The target was the bacterial fucose operon protein FucU.

Target sequence: MLIGISSLLTPDVLYALAAMGHGDRVAIVDANFPAERIARRLNRLPAIPVPPVLDAILKLLPLDGFVDDPAVSMQQVGDPDAVPEAVADIDATLRAHGHAASRRIERYAFYEETAHCFAVIQTGEGRPYGNVILAKGVIFADHPG

Starting minibinder: SEEEERKAQARNQLKHAPSIAEMLKQEIIQDFIAKGGTKEALEEAKARIKRLQSNARKHIARLKKIIN

Predicted structure:
Amino acid sequence: MLIGISSLLTPDVLYALAAMGHGDRVAIVDANFPAERIARRLNRLPAIPVPPVLDAILKLLPLDGFVDDPAVSMQQVGDPDAVPEAVADIDATLRAHGHAASRRIERYAFYEETAHCFAVIQTGEGRPYGNVILAKGVIFADHPG
Amino acid sequence: SEEEERKAQARNQLKHAPSIAEMLKQEIIQDFIAKGGTKEALEEAKARIKRLQSNARKHIARLKKIIN
């Protein structure tokens, strides 16, 4: 555990977030997501739903301000205009950190985008569509002198 | 406080936003050159630069609101 960092974030998750460069992406996905098949790097947080994991990450990870869609979530199959309960919670968490709501994309497009993510964090989220991809922004250390 | 930390982060991002936008523009130009400088690649590069500059302006405006 570290002072000022949520205990929800394991050392492996913290490593992945720190190792990402500008524009690299991380996916935070539900318990039923095919993460083992798709992920380049997989971290598991099996007891924790998506919103508290997302909240903890957004305290550390700036989002890319230079793209239209730094947060992408999943459309409901068969009804792309619907906002699933889990996606509504994702969007509420994003707004609490000063970010716009996620852009929802079709399920298989989401799988394809996840295949290009630096890392995937699979949570214990049991609700369907509880999936979000974040693009990392730039961090500058302000050094005197 | 959490609000003061958020404002400090926004100030750092705002300070560097123009130079980041310029670096991203140069990456788009290098990608255009690497694709052989074709007419199709040129139109794609122009569209990407316009989108980048629009997003940069929106990002700067959001940061200023956080600071104020």

Nothing here was measured in a lab: all structures and effects on binding are a model's predictions.

The first mutant was A17->F + H59->L. On the binder's first helix, A17 only grazed the target's F66, while H59, on the second, lay against G65 and F66. The pair ranked far worse than the starting design, which remained the incumbent. No reliable bound pose emerged, so the contacts could not show which swap was responsible.

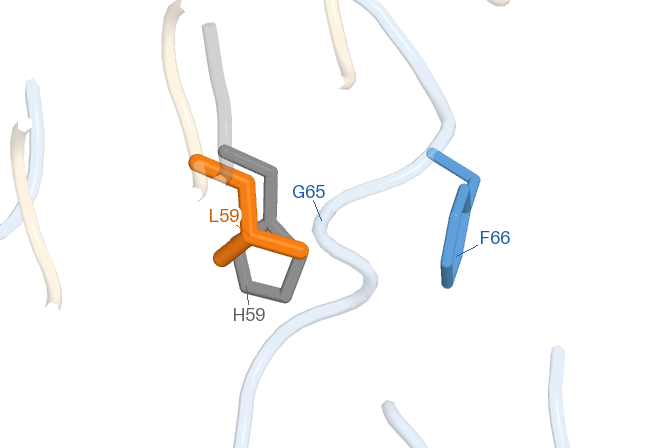
H59->L beside target G65 and F66, with the old side chain in gray, the new one in orange and target residues in blue. Here and below, any dashes link polar atoms that lie close in one sampled model; a bond that most other predictions lack is treated as absent in the text.

N55->L + H59->L changed two second-helix residues. N55 had rested on target F66, V67 and D68 and hydrogen-bonded to D68, a turn from H59's contact with G65 and F66. This mutant was expected to be a much weaker binder, and it could not be placed with confidence. Leucine's side chain cannot hydrogen-bond, which may have mattered, though H59->L was also common to both mutants so far.

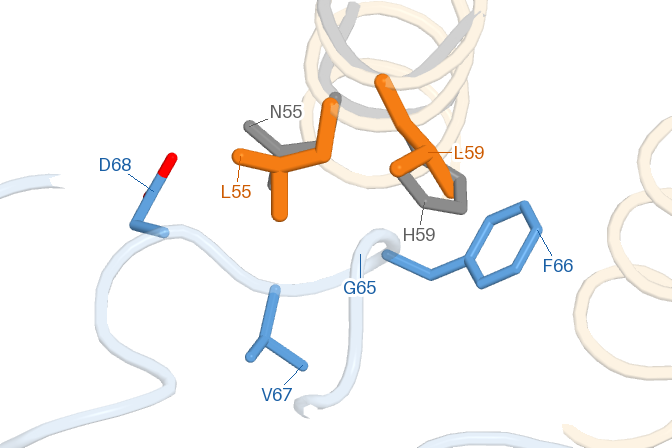
N55->L + H59->L laid onto the earlier pose, with target G65, F66, V67 and D68.

K15->L replaced a first-helix lysine that brushed target D142. It ranked about the same and was not kept. The leucine found no lasting contact, while binder N12 gained a hydrogen bond to D142. The lysine's charge apparently contributed little at this stage.

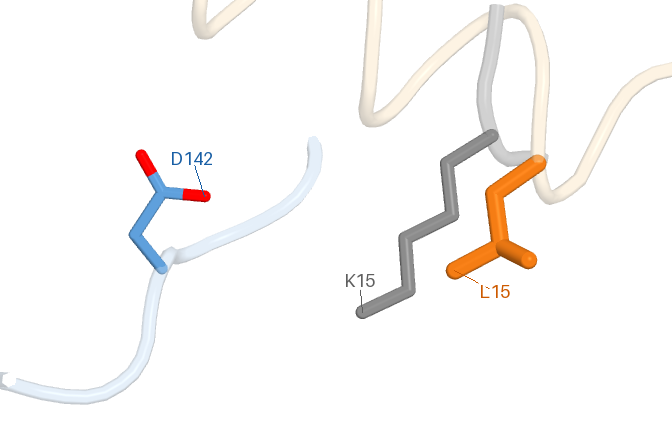
K15->L near target D142.

N12->F + A56->F put an aromatic ring on each helix. N12 had lightly touched target F140 and D142, and A56 had sat against F66. The combination was computed to be highly unfavorable. No dependable pose was found; crowding by either ring was possible, but could not be confirmed.

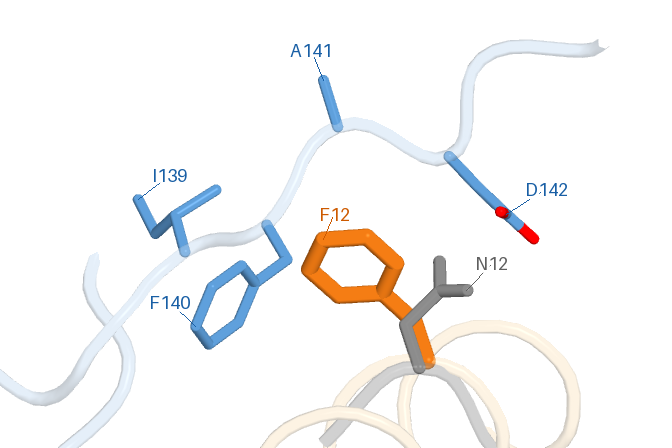
N12->F laid onto the earlier pose, with target I139, F140, A141 and D142.

R62->K exchanged one positive side chain for another at a second-helix position with no stable target contact. The mutant was roughly level by the score, and the incumbent stayed. The lysine hydrogen-bonded to the backbone of target G98, but such a bond may gain little over one to water.

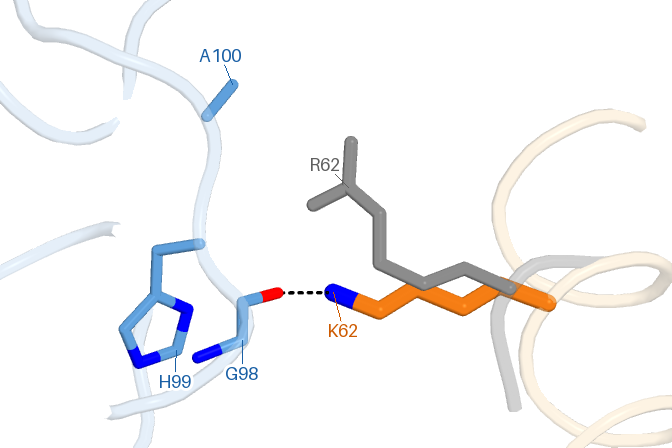
R62->K alongside target G98, H99 and A100.

R6->L altered an arginine early in the first helix that had no consistent partner on the target. It outperformed the starting design by a wide margin in silico and became the incumbent. L6 settled against target H97, and more of the helix engaged: binder A8 met P144, Q9 met H143, and N12 hydrogen-bonded to the backbone of D142. A compact hydrophobic side chain probably suited the histidine ring better than a long charged one, helping to seat the helix along the target's C-terminal tail.

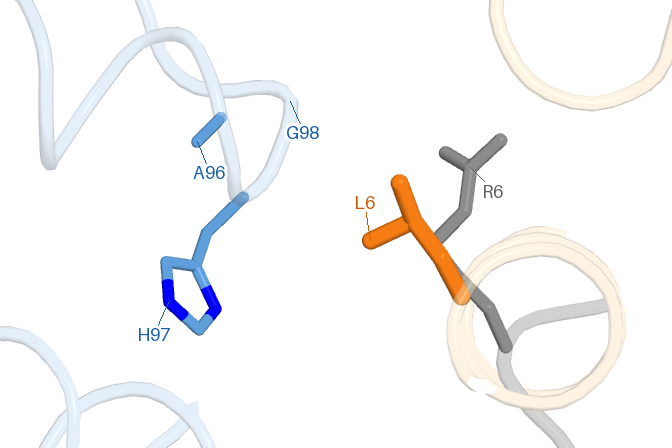
R6->L with target A96, H97 and G98.

Next came N12->H + R62->F. In the incumbent, N12 hydrogen-bonded to both the backbone and side chain of target D142 and touched P144, while R62 now leaned on H99. The mutant was far inferior by the score. H12 contacted target D142, H143 and P144 without either hydrogen bond, and F62 spread over G98, H99 and A100. Binder L24 reached target H22, but A8, Q9 and H16 each lost a contact with the tail. A loosened tail was a plausible cause, although neither swap was tested alone.

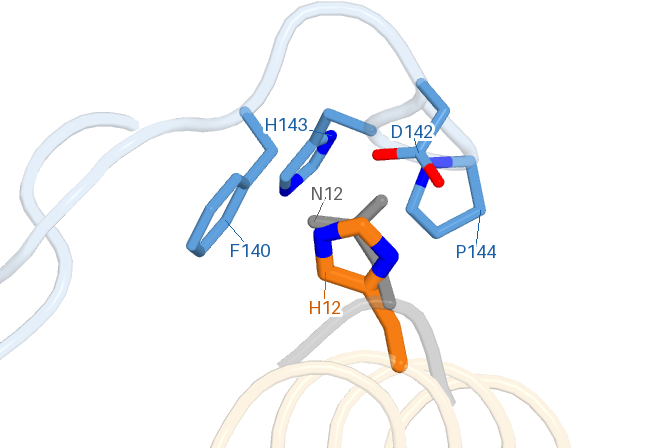
N12->H among target F140, D142, H143 and P144.

In Q9->S + K15->R, both on the first helix, the glutamine had touched target H143 and the lysine had formed a salt bridge with D142. This mutant ranked worse. Arginine preserved the bridge, whereas serine only skimmed H143 and P144, making the shorter reach at position 9 the likelier explanation.

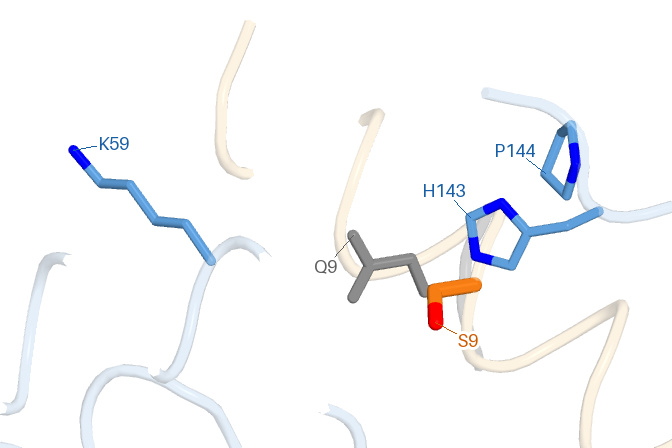
Q9->S with target K59, H143 and P144.

H16->Y + A17->F enlarged two first-helix neighbors. H16 had lain against target F140 and D142, hydrogen-bonding to the latter, and A17 had scarcely reached F66. The result was expected to be a far weaker binder than the incumbent. It had no trustworthy pose, as in the earlier mutant containing A17->F, though losing the histidine could also have hurt.

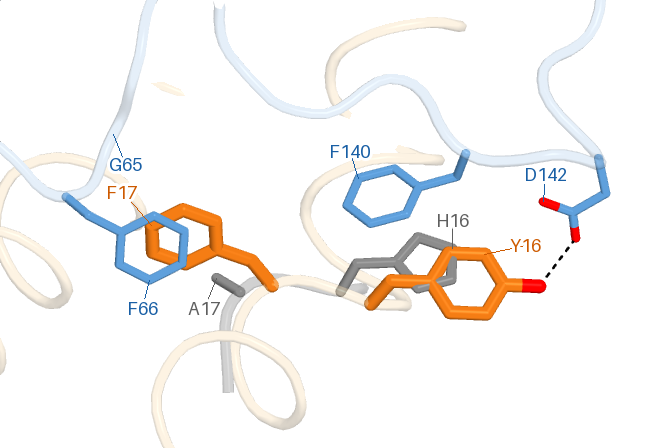
H16->Y + A17->F near target G65, F66, F140 and D142.

L6->H put a polar ring in place of the leucine resting on target H97. The swap was computed to be strongly unfavorable. H6 held no steady contact, binder A8 and N12 left P144, and N12 lost its bond to the D142 backbone, although N12 and Q13 picked up F140. This undid much of what R6->L had brought, supporting the idea that leucine anchored this end of the helix.

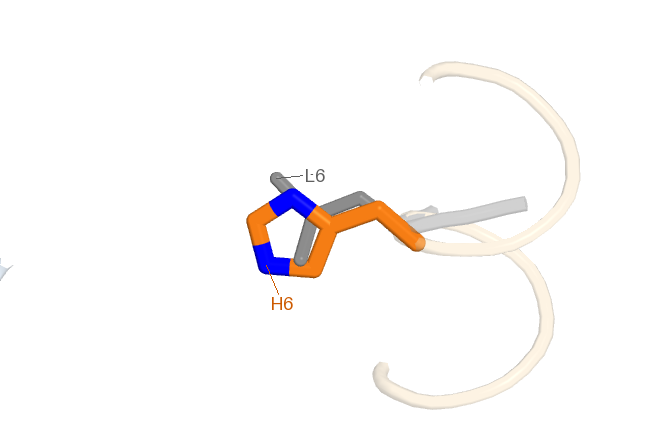
L6->H, with the old binder laid onto the new pose.

I20->V + A56->F trimmed a first-helix residue touching target F66, V138 and F140, and enlarged a second-helix residue touching F66. The ranking hardly moved, and neither swap was retained. Both new side chains kept the old partners, while binder A21 gained F66 and Q9 lost H143. Position 56 could evidently hold a ring in this setting, which cast some suspicion on N12->F in the earlier pairing.

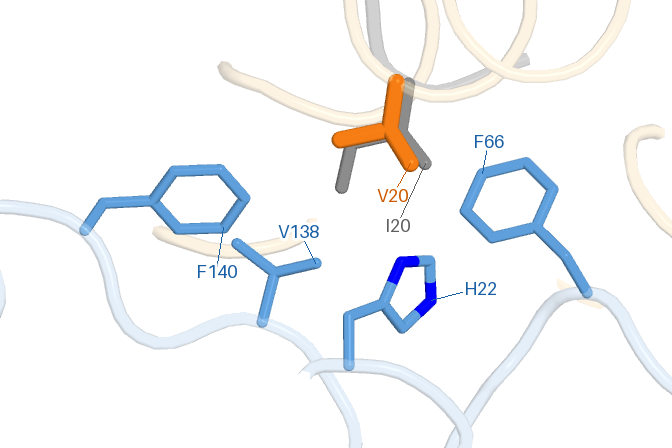
I20->V amid target H22, F66, V138 and F140.

E5->R + H59->Y reversed the charge of a first-helix residue with no regular target contact and replaced the histidine lying on target G65 and F66. The mutant ranked better and took over as incumbent. R5 lay against the target's K59, and the binder's Y59 kept G65 and F66. Binder N12 added H143 and A21 added F66, while Q9 let go of H143. These contacts did not clearly explain the gain, particularly as arginine and lysine carry like charges.

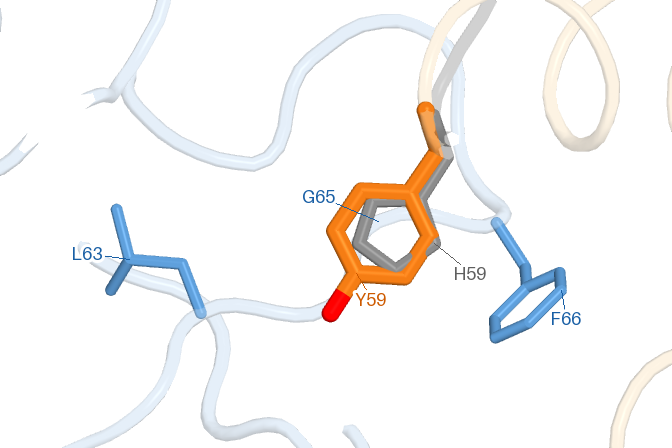
H59->Y next to target L63, G65 and F66.

I20->M + Y59->H followed. At this point I20 touched target F66 and F140, and Y59 covered G65 and F66. Superior by the score, this mutant became the incumbent, carrying R5 and L6 with it. M20 reached V138 as well as both phenylalanines, the restored H59 kept the same partners, and binder A21 lost F66. Flexible methionine may have fitted this hydrophobic patch better than branched isoleucine, but its effect was not separated from the return to histidine.

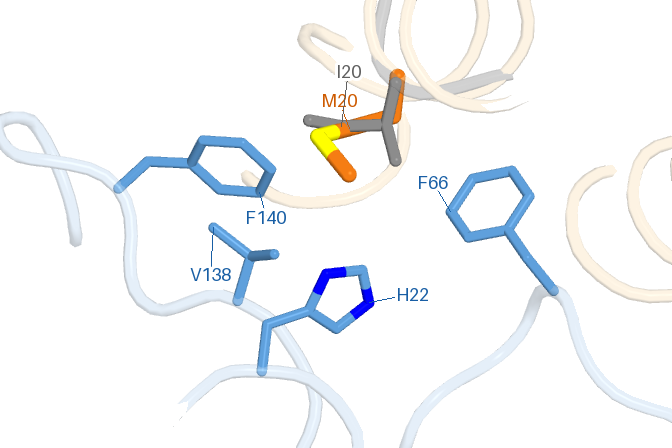
I20->M with target H22, F66, V138 and F140.

A56->Q + R62->Q placed two glutamines on the second helix, where A56 had contacted target F66 and R62 had stretched along H99 and A100. The pair underperformed in silico. Q56 still touched F66, Q62 traded its packing for a hydrogen bond to the G98 backbone, and binder Q13 lost contact with F140. Either a polar group beside F66 or the loss of arginine's reach could have been the cost.

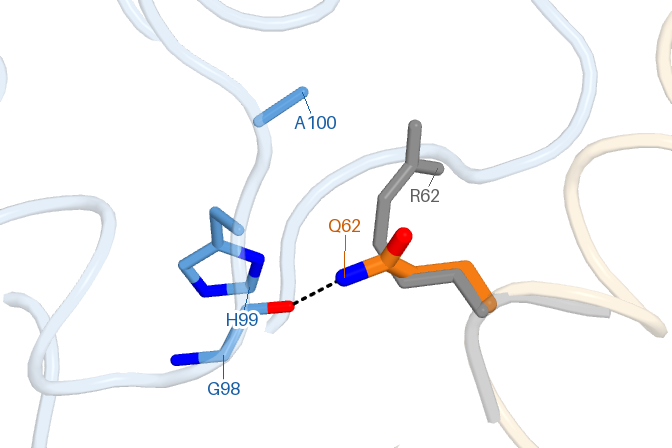
R62->Q beside target G98, H99 and A100.

L6->I + A17->M changed the branching of the residue on target H97 and lengthened the alanine at the edge of F66. This was expected to be a weaker binder. I6 still met H97 and M17 now lay on F66, but binder H59 lost its own contact with that ring. Methionine may have displaced it, though isoleucine might also have fitted less well.

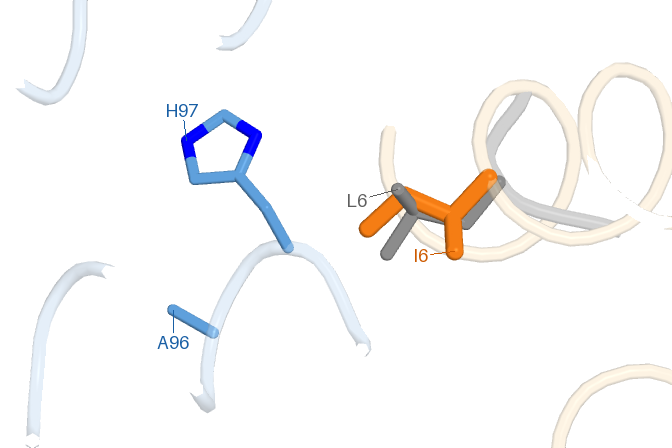
L6->I near target A96 and H97.

A17->R changed only that alanine, with its marginal contact to target F66. The swap was computed to be unfavorable. Arginine lay on F66 and hydrogen-bonded to the G65 backbone, and binder N55 and H59 gained bonds to the same loop. However, binder N12 lost H143 and its bond to the D142 backbone, and Q13 lost its bond to the V138 backbone. A large residue here seemed to favor one part of the site at the expense of another.

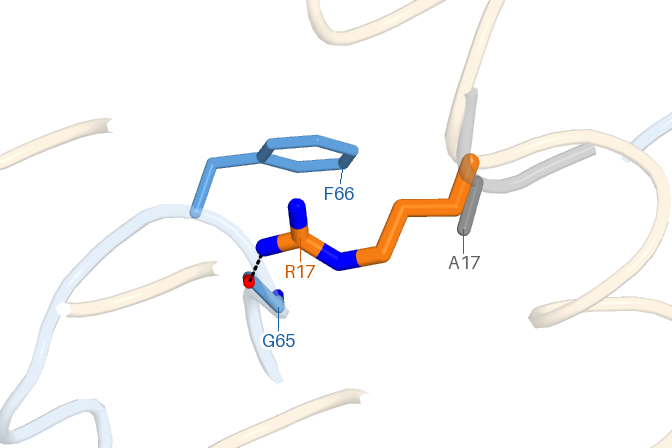
A17->R with target G65 and F66.

R62->K was then repeated, this time with the arginine resting on target H99 and A100. It ranked worse than the incumbent. The lysine made only glancing contact with A100. A swap that had been neutral probably carried a cost now because the arginine had packing to lose.

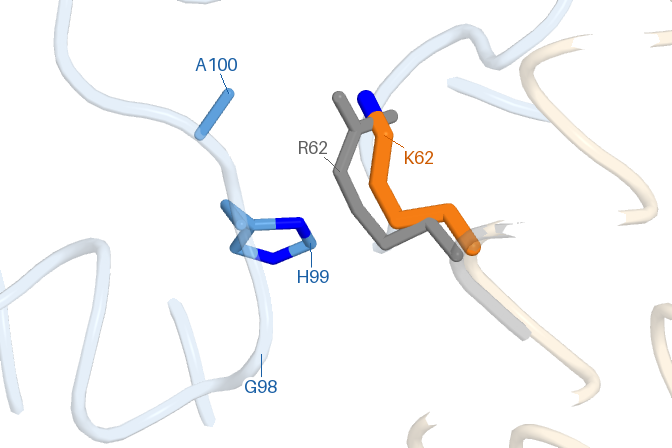
R62->K near target G98, H99 and A100.

The best design was therefore E5->R + R6->L + I20->M, which ranked far better than the start and had a confidently predicted interface.

Final sequence: SEEERLKAQARNQLKHAPSMAEMLKQEIIQDFIAKGGTKEALEEAKARIKRLQSNARKHIARLKKIIN

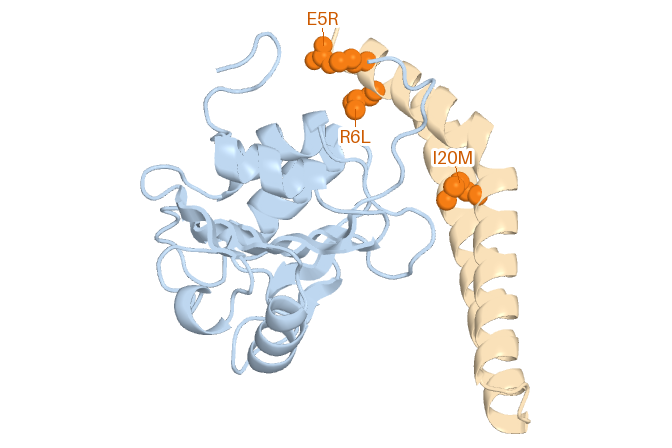
The whole final complex, with the target in pale blue, the binder in pale orange and side chains that differ from the start as orange spheres.

Overall, the predictions favored a binder that covered two patches with hydrophobic side chains. The clearest case was leucine at position 6 against target H97, where arginine and histidine both fared far worse. The other patch centered on target F66, surrounded by binder M20, L24, L52, N55, A56 and H59, with M20 extending to V138 and F140.

Around these patches, the favored design used polar side chains: binder N12 and H16 hydrogen-bonded to target D142, K15 formed a salt bridge with it, Q13 bonded to the V138 backbone, and N55 bonded to D68. Arginine at 62 supplied the length to lie along target H99 and A100. R5 was carried along without a steady contact in the final model.

The predictions argued against bulky residues at binder position 17, rings at 12, leucine at 59 and shorter side chains at 9 or 62, although only A17->R and R62->K among these were tested alone. They favored keeping the contacts with the target's tail intact over adding more around F66.